# Varying a minibinder against a DUF4939 domain-containing protein

The target is a DUF4939 domain-containing protein from Colubroidea.

Target sequence: MDQQQQFQQQLQDENQTLQQQVAQLTAQLALLQAHAAPPPPPPCRKCHVAVPDKFSGQPEMFPAFMGQCQSFIAMRPEDFPDDQAWVGFVISLLSGSAARWATPLLLKNSPLLSDYQGFWQHMRHMYEDPSADGSQVS

Starting binder sequence: SPEALKRALSKQLVELLRELKRILKAVGKGMEEAERLTQEIIREAERGEFGEDSAEKFMKVWEITDKNEEFFGDEFKGLMARILYLIIRLLRLN

Computed backbone of the complex, before any changes:
């Protein structure tokens, strides 16, 4: 059973890789036909606009903060090798009362420091704006 | 081994804290306490004595820089995030 599941997964991974290679070559051909120059290197995202805004504890800003953090992490998988990196990054963007909320997690070595989903569940419990769920069309 | 990992993480932490200290010194005004605390953390990490007291000192450095955010850009945010990651890793090993 485990060997058959491994083989099926291996075949799926190989098929996906081949499909990606075809798409990549097709895109390279289109670029050569449309443009005479190679594409520029990507900009340094940690230096500029990709860093989310700091969160100071205002509940109405929490959905945007959470979405920005999740998007940033998803776009940079090599920078976030584990949950501790994900949680540390989010904490590094806290300020004001939110930073004070997170301080005891660090000093007491909370298990949430290595549990990214649990960390967000606790932040949602602390900062999710109840009125955001109750918005109404008048 | 846990001891070898702790030494490697501590060495990386010291490298980043020295960069932090350099930046704090370049900003200058209002950063004297943050610079001193950063140096204390460096010494503790070099001696294999990094712990909760060291992390508390870092949280004071953080508070000082947070209150003076206008002097620090996005590269600084990246540095602080990397330092925090190493601190979390080291605290988990203690």
């Amino acid at each position: 059973m485990d060997q058959q599941q491994q083989f099926q997964q291996q075949l799926q991974d190989e098929n996906q890789t081949l499909q990606q290679q075809v798409a990549q070559l097709t895109a390279q051909l289109a670029l050569l036909q449309a443009h005479a120059a190679p594409p520029p290197p990507p900009p340094c995202r940690k230096c500029h606009v990709a860093v989310p805004d700091k969160f100071s504890g205002q509940p109405e800003m929490f959905p945007a903060f959470m979405g920005q953090c999740q998007s940033f992490i998803a776009m940079r998988p090599e920078d976030f090798p584990d949950d501790q990196a994900w949680v540390g990054f989010v904490i590094s963007l806290l300020s004001g009362s939110a930073a004070r909320w997170a301080t005891p997690l660090l000093l007491k070595n909370s298990p949430l420091l290595s549990d990214y989903q649990g960390f967000w569940q606790h932040m949602r419990h602390m900062y999710e704006d109840p009125s955001a769920d109750g918005s109404q069309v008048s | 081994s846990p001891e070898a990992l702790k030494r490697a993480l501590s060495k990386q932490l010291v490298e980043l804290l020295r960069e932090l200290k350099r930046i704090l010194k370049a900003v200058g005004k209002g950063m004297e306490e943050a610079e001193r605390l950063t140096q204390e953390i460096i010494r503790e990490a070099e001696r294999g004595e990094f712990g909760e007291d060291s992390a508390e000192k870092f949280m004071k450095v953080w508070e000082i820089t947070d209150k003076n955010e206008e002097f620090f850009g996005d590269e600084f945010k990246g540095l602080m995030a990397r330092i925090l990651y190493l601190i979390i890793r080291l605290l988990r090993l203690n």

All structures and binding effects described here are computed predictions, and none has been measured.

1. The first candidate has leucine in place of Arg89, a residue on the binder's fourth helix that only grazes the target's Asp82 and Gln84. Computed binding goes down sharply. The model finds no reliable placement for this binder, but a plausible reason is that arginine's positive charge is useful near the acidic Asp82, even with little direct contact. The starting design remains the parent sequence.

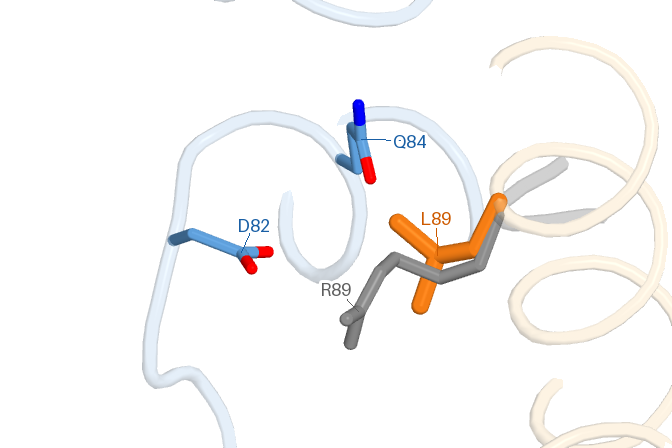
Leucine (orange) in place of the binder's Arg89 (gray), with target residues Asp82 and Gln84 in blue. Only one of the repeated predictions is pictured each time, with dashes for its possible hydrogen bonds; the text counts only contacts that most of the models share.

2. Two mutations come together on the binder's third helix: leucine in place of Met59 and glutamine in place of Asp66. Met59 rests against the target's Thr103 and Leu106, while Asp66 forms a salt bridge with its Lys54 and touches its Ser95. This candidate is far less likely to bind, by the model, and its position is uncertain. The lost charge pair could be responsible, as could a poorer fit of branched leucine where flexible methionine sat.

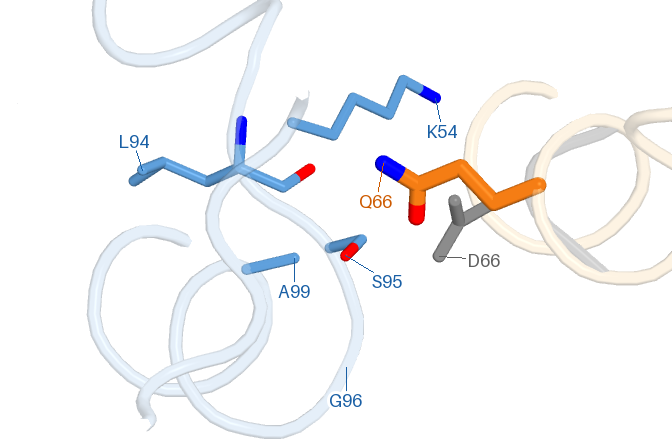
Glutamine in place of Asp66, with target residues including Lys54 and Ser95.

3. Leucine goes in place of Ala81, a fourth-helix residue in light contact with the target's Phe89 and Ser92. The mutation is predicted to impair binding severely. No dependable complex emerges, though it may be that alanine lies too close to the target's helix for leucine to fit.

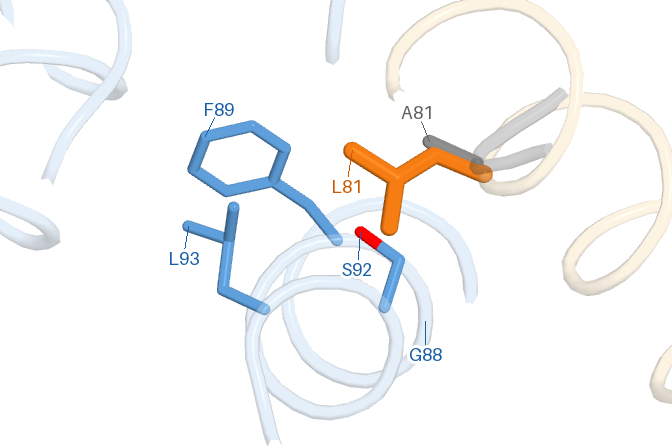
Leucine in place of Ala81, with the target's Gly88, Phe89, Ser92 and Leu93.

4. Near the end of the fourth helix, this candidate has glutamine in place of Arg92, which hydrogen bonds to the target's Ser114. Computed binding goes up greatly. Gln92 hydrogen bonds to both Gln84 and Ser114 of the target, the binder settles into a shifted position, and its Lys77 now meets the target's Val51. An amide can both donate and accept hydrogen bonds, which may help, though simply removing a long, charged side chain could matter as much. This candidate becomes the parent sequence.

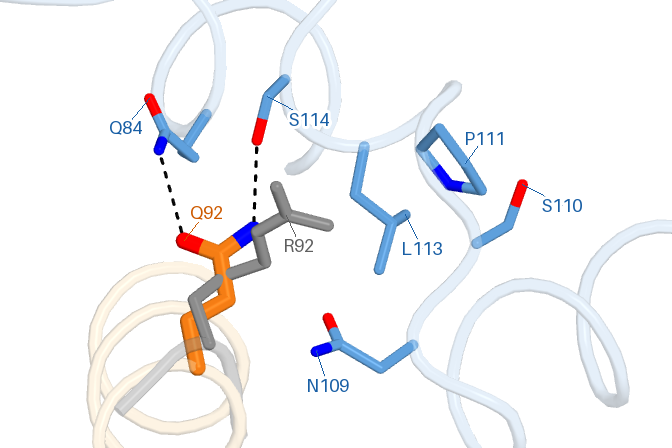
Glutamine in place of Arg92, with target residues including Gln84, Asn109 and Ser114.

5. The fourth helix receives methionine in place of Lys77 and threonine in place of Ile88. Lys77 lies against the target's Val51, and Ile88 nestles among its Gln84, Leu106 and Leu113. The result is expected to be a much weaker binder, with no well-defined bound position. Small, polar threonine probably covers the target's leucines poorly, but its effect cannot be separated from the loss of the lysine.

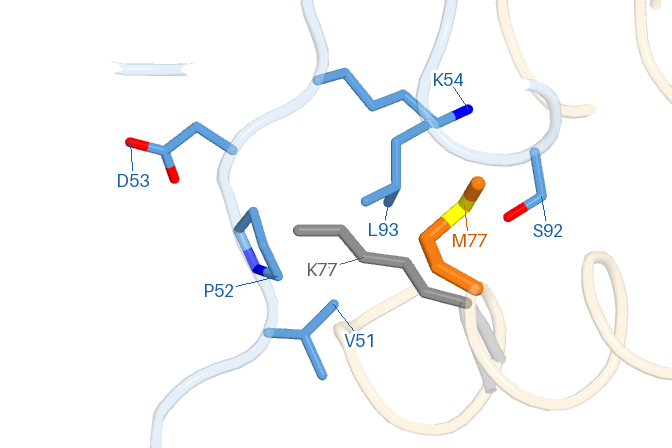
Methionine in place of Lys77, with target residues including Val51, Pro52, Lys54 and Leu93.

6. Tyrosine stands in place of Asp74, an early fourth-helix residue that brushes Ala50 and Val51 in a target loop. By the model, this candidate is much less likely to bind. Its contacts cannot be read with confidence; the loop may have no room for a ring, or the aspartate's charge may be useful.

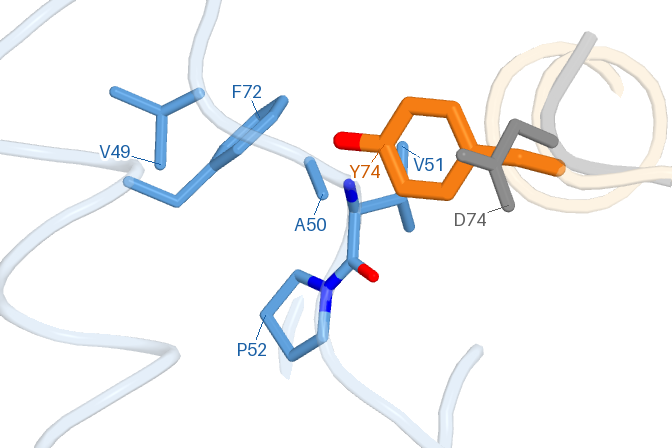
Tyrosine in place of Asp74, with target residues including Ala50, Val51 and Phe72.

7. Here the mutation is lysine in place of Ala81, which in the current parent sequence just reaches the target's Ser92. Computed binding goes down steeply, and the binder has no settled position. Lysine and leucine differ in charge but are both much larger than alanine, so crowding is the simplest explanation for the two results.

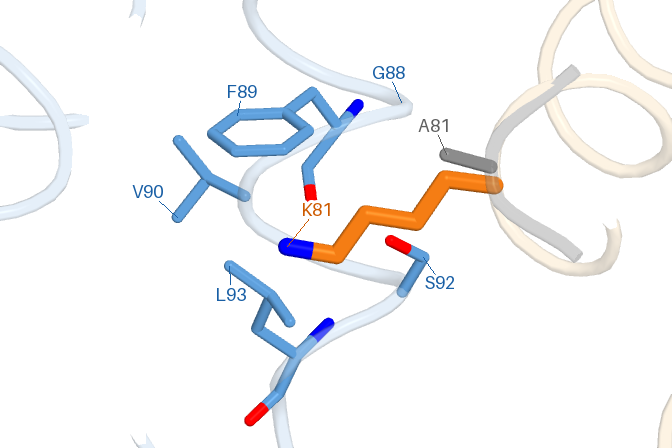
Lysine in place of Ala81, with target residues including Phe89, Ser92 and Leu93.

8. This candidate carries glutamate in place of Arg89, which now forms a salt bridge with the target's Asp82 in the parent sequence. The charge reversal is predicted to impair binding greatly. Although there is no trustworthy structure to inspect, the mutation would be expected to turn an attraction into repulsion between two carboxylates.

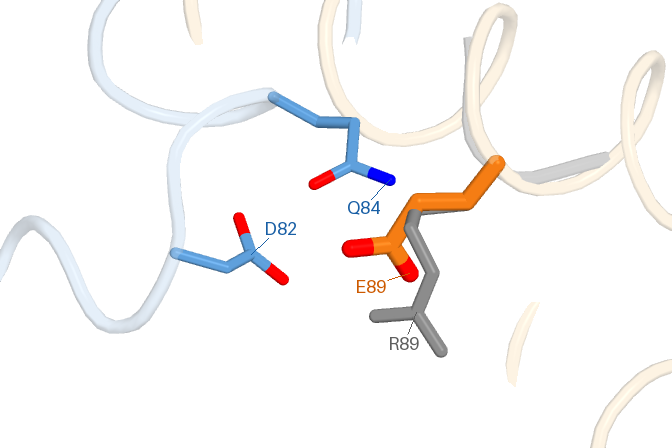
Glutamate in place of Arg89, with the target's Asp82 and Gln84.

9. Leucine in place of Glu56 is combined with glutamate in place of Arg89. Glu56, on the third helix, leans on the target's Leu107, and Arg89 pairs with the target's Asp82. The candidate is expected to be a far weaker binder, and the model cannot place it reliably. Because the mutation at position 89 is so damaging alone, this says little about leucine at position 56.

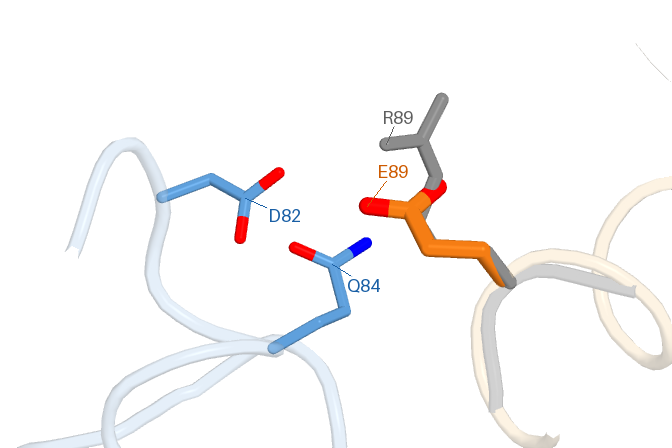
Glutamate in place of Arg89 in the double mutant, with the target's Asp82 and Gln84.

10. Tryptophan goes in place of both Lys77 and Tyr85 on the fourth helix. Lys77 touches the target's Val51, while Tyr85 lies across its Asp82, Gln84 and Ala85 and hydrogen bonds to that aspartate. Computed binding goes down by a wide margin, leaving no clear bound arrangement. Either bulky ring might crowd the interface, and the loss of tyrosine's hydroxyl or lysine's charge could also contribute.

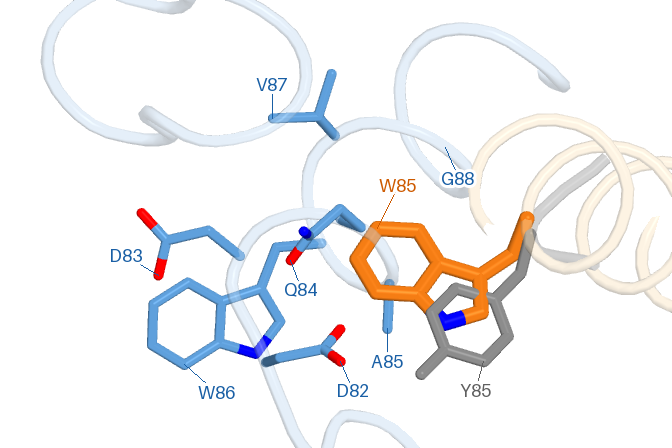
Tryptophan in place of Tyr85, with target residues including Asp82, Gln84 and Ala85.

11. Histidine appears in place of Asp74, whose contact with the target's Ala50 and Val51 is slight. The model makes this candidate far less likely to bind. His74 holds no consistent contact with the target, the binder moves, and its Lys77 comes away from the target's Val51. This suggests that aspartate helps keep this end of the helix beside the target loop.

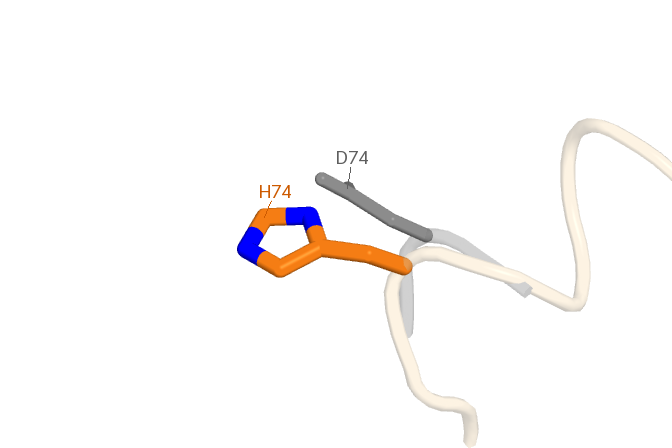
Histidine in place of Asp74, with no target residue near enough to be drawn.

12. The binder takes tyrosine in place of Arg89, the salt-bridge partner of the target's Asp82. A much weaker binder is expected, and its placement is unresolved. Aliphatic, acidic and aromatic replacements have now all fared badly here, which points to the positive charge as the feature they lack.

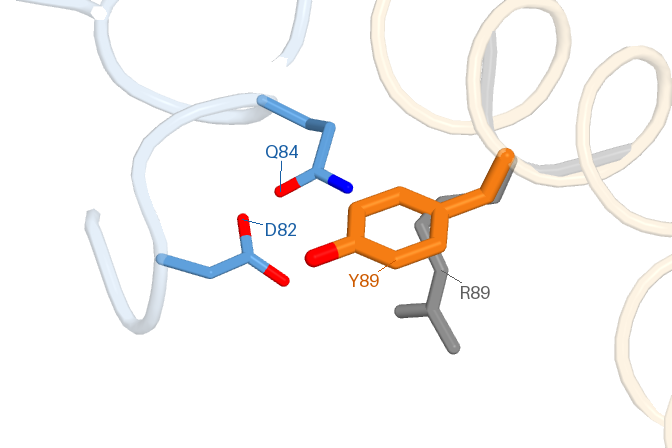
Tyrosine in place of Arg89, with the target's Asp82 and Gln84.

13. This candidate pairs glycine in place of Ala81 with glutamate in place of Tyr85. Ala81 skims the target's Ser92, and Tyr85 covers its Asp82, Gln84 and Ala85, with a hydrogen bond to the aspartate. Together the mutations are predicted to impair binding severely. In a shifted complex, Gly81 still skims the target's Ser92, but Glu85 retains only the contact with its Ala85. Trading a ring for a negative charge near the target's Asp82 is a likely cost, although glycine may also loosen the binder's helix.

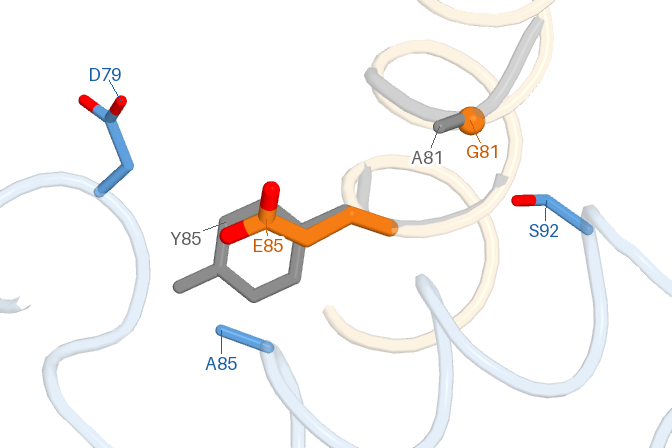
Glutamate in place of Tyr85 and glycine in place of Ala81, with the target's Asp79, Ala85 and Ser92.

14. Phenylalanine is put in place of Asp74, at the fringe of the target's Ala50 and Val51. Computed binding goes down heavily, with no convincing complex. Like tyrosine and histidine, phenylalanine both adds a ring and removes a negative charge, so either change could underlie the losses.

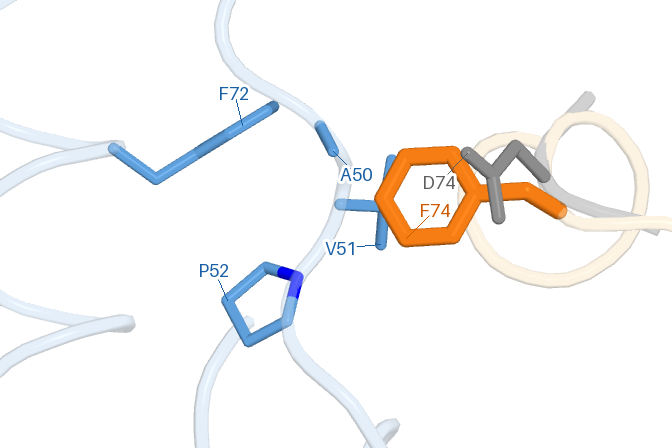
Phenylalanine in place of Asp74, with the target's Ala50, Val51, Pro52 and Phe72.

15. The fourth helix now has methionine in place of Gly78 and alanine in place of Gln92. Gly78 makes no lasting contact with the target, whereas Gln92 hydrogen bonds to the target's Gln84 and Ser114. This candidate is expected to be a stronger binder. Met78 reaches the target's Val51, Phe72 and Phe89, and the binder's Asp74 gains a hydrogen bond to the backbone of that valine. Ala92 only grazes the target's Gln84 and Asn109. Covering a hydrophobic patch plausibly outweighs the lost hydrogen bonds, but neither mutation is tested alone. Both pass into the new parent sequence.

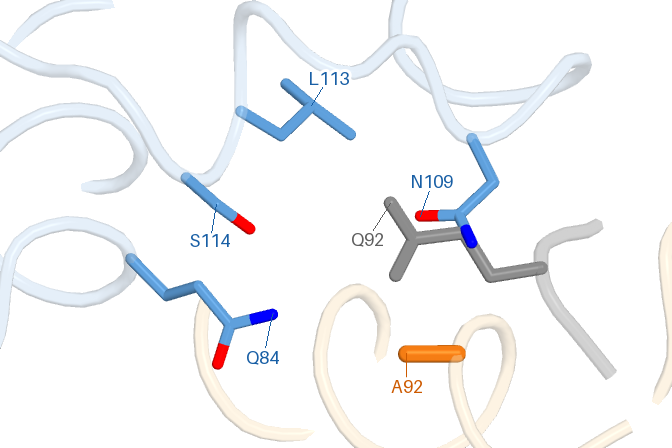
Alanine in place of Gln92, with the target's Gln84, Asn109, Leu113 and Ser114.

16. Methionine goes in place of both Lys77 and Arg82 on the binder's fourth helix. Lys77 now contacts the target's Val51 and Leu93 and hydrogen bonds to the backbone of its Pro52; Arg82 has no regular partner on the target. By the model, the candidate is much less likely to bind. Met77 touches the target's Val51 and Lys54 without the hydrogen bond, the binder shifts, and its Glu56 leaves the target's Leu107. Lysine's amino group may anchor the target loop, though losing Arg82 could also matter through overall charge or the binder's fold.

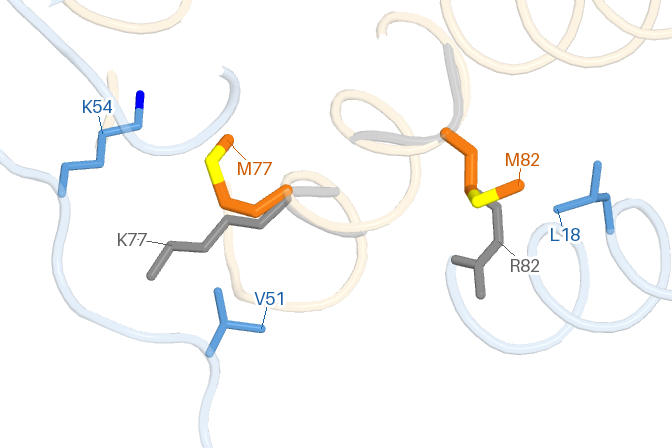
Methionine in place of Lys77 and Arg82, with the target's Leu18, Val51 and Lys54.

17. On the third helix, lysine stands in place of Trp62, whose ring lies against the target's Ile91, Ser92 and Ala99. The mutation is predicted to improve binding. Lys62 keeps contact with the target's Ser92 and hydrogen bonds to the backbone of its Leu94. The binder also shifts, bringing its Leu91 onto the target's Leu106. A slender hydrogen-bond donor may suit the spot where the target's helix gives way to a loop better than a rigid ring does. The mutation is kept.

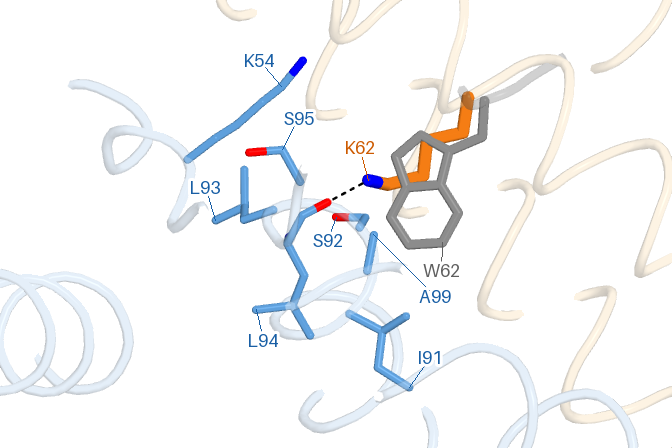
Lysine in place of Trp62, with target residues including Ile91, Ser92, Leu94 and Ala99.

Candidate 17 is the best overall and is expected to be a far stronger binder than the starting design, with a confidently predicted interface. It carries lysine in place of Trp62, methionine in place of Gly78 and alanine in place of Arg92.

Final binder sequence: SPEALKRALSKQLVELLRELKRILKAVGKGMEEAERLTQEIIREAERGEFGEDSAEKFMKVKEITDKNEEFFGDEFKMLMARILYLIIRLLALN

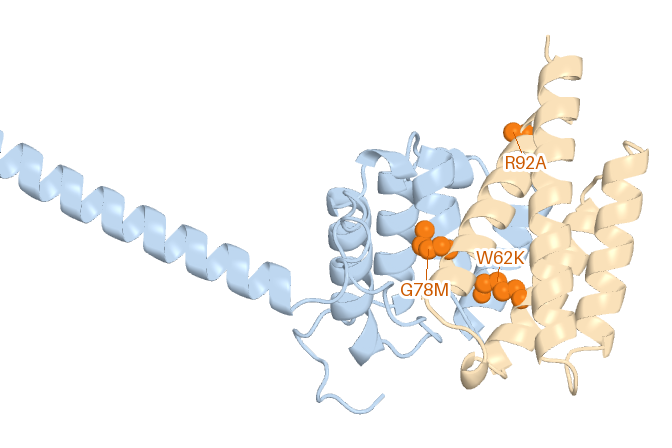
The whole final complex, with the target in pale blue, the binder in pale orange and the side chains that differ from the start as orange spheres.

Against this target, the predictions favor a hydrophobic face presented by the binder's third and fourth helices. Met78 covers the target's Val51, Phe72 and Phe89, while the binder's Met59, Leu84, Ile88 and Leu91 gather around the target's Leu106. The binder's Glu52 and Glu56 extend the interface to the target's Leu107. Support for these positions comes from modelled contacts and, for some, paired mutations, so their individual contributions are uncertain.

Around that face, the predictions favor polar side chains with specific partners. The binder's Lys62, Asp74 and Lys77 hydrogen bond to the target's backbone at Leu94, Val51 and Pro52, respectively, and its Asp66 pairs with the target's Lys54. Near the target's Asp82, the preferred binder residues are Tyr85 and Arg89, although the arginine is not a steady contact in the final complex.

The clearest things to avoid, by the model, are large side chains at binder position 81, rings at 74 and loss of the positive charge at 89. At position 92, glutamine is strongly preferred to arginine, and alanine is acceptable at least alongside Met78.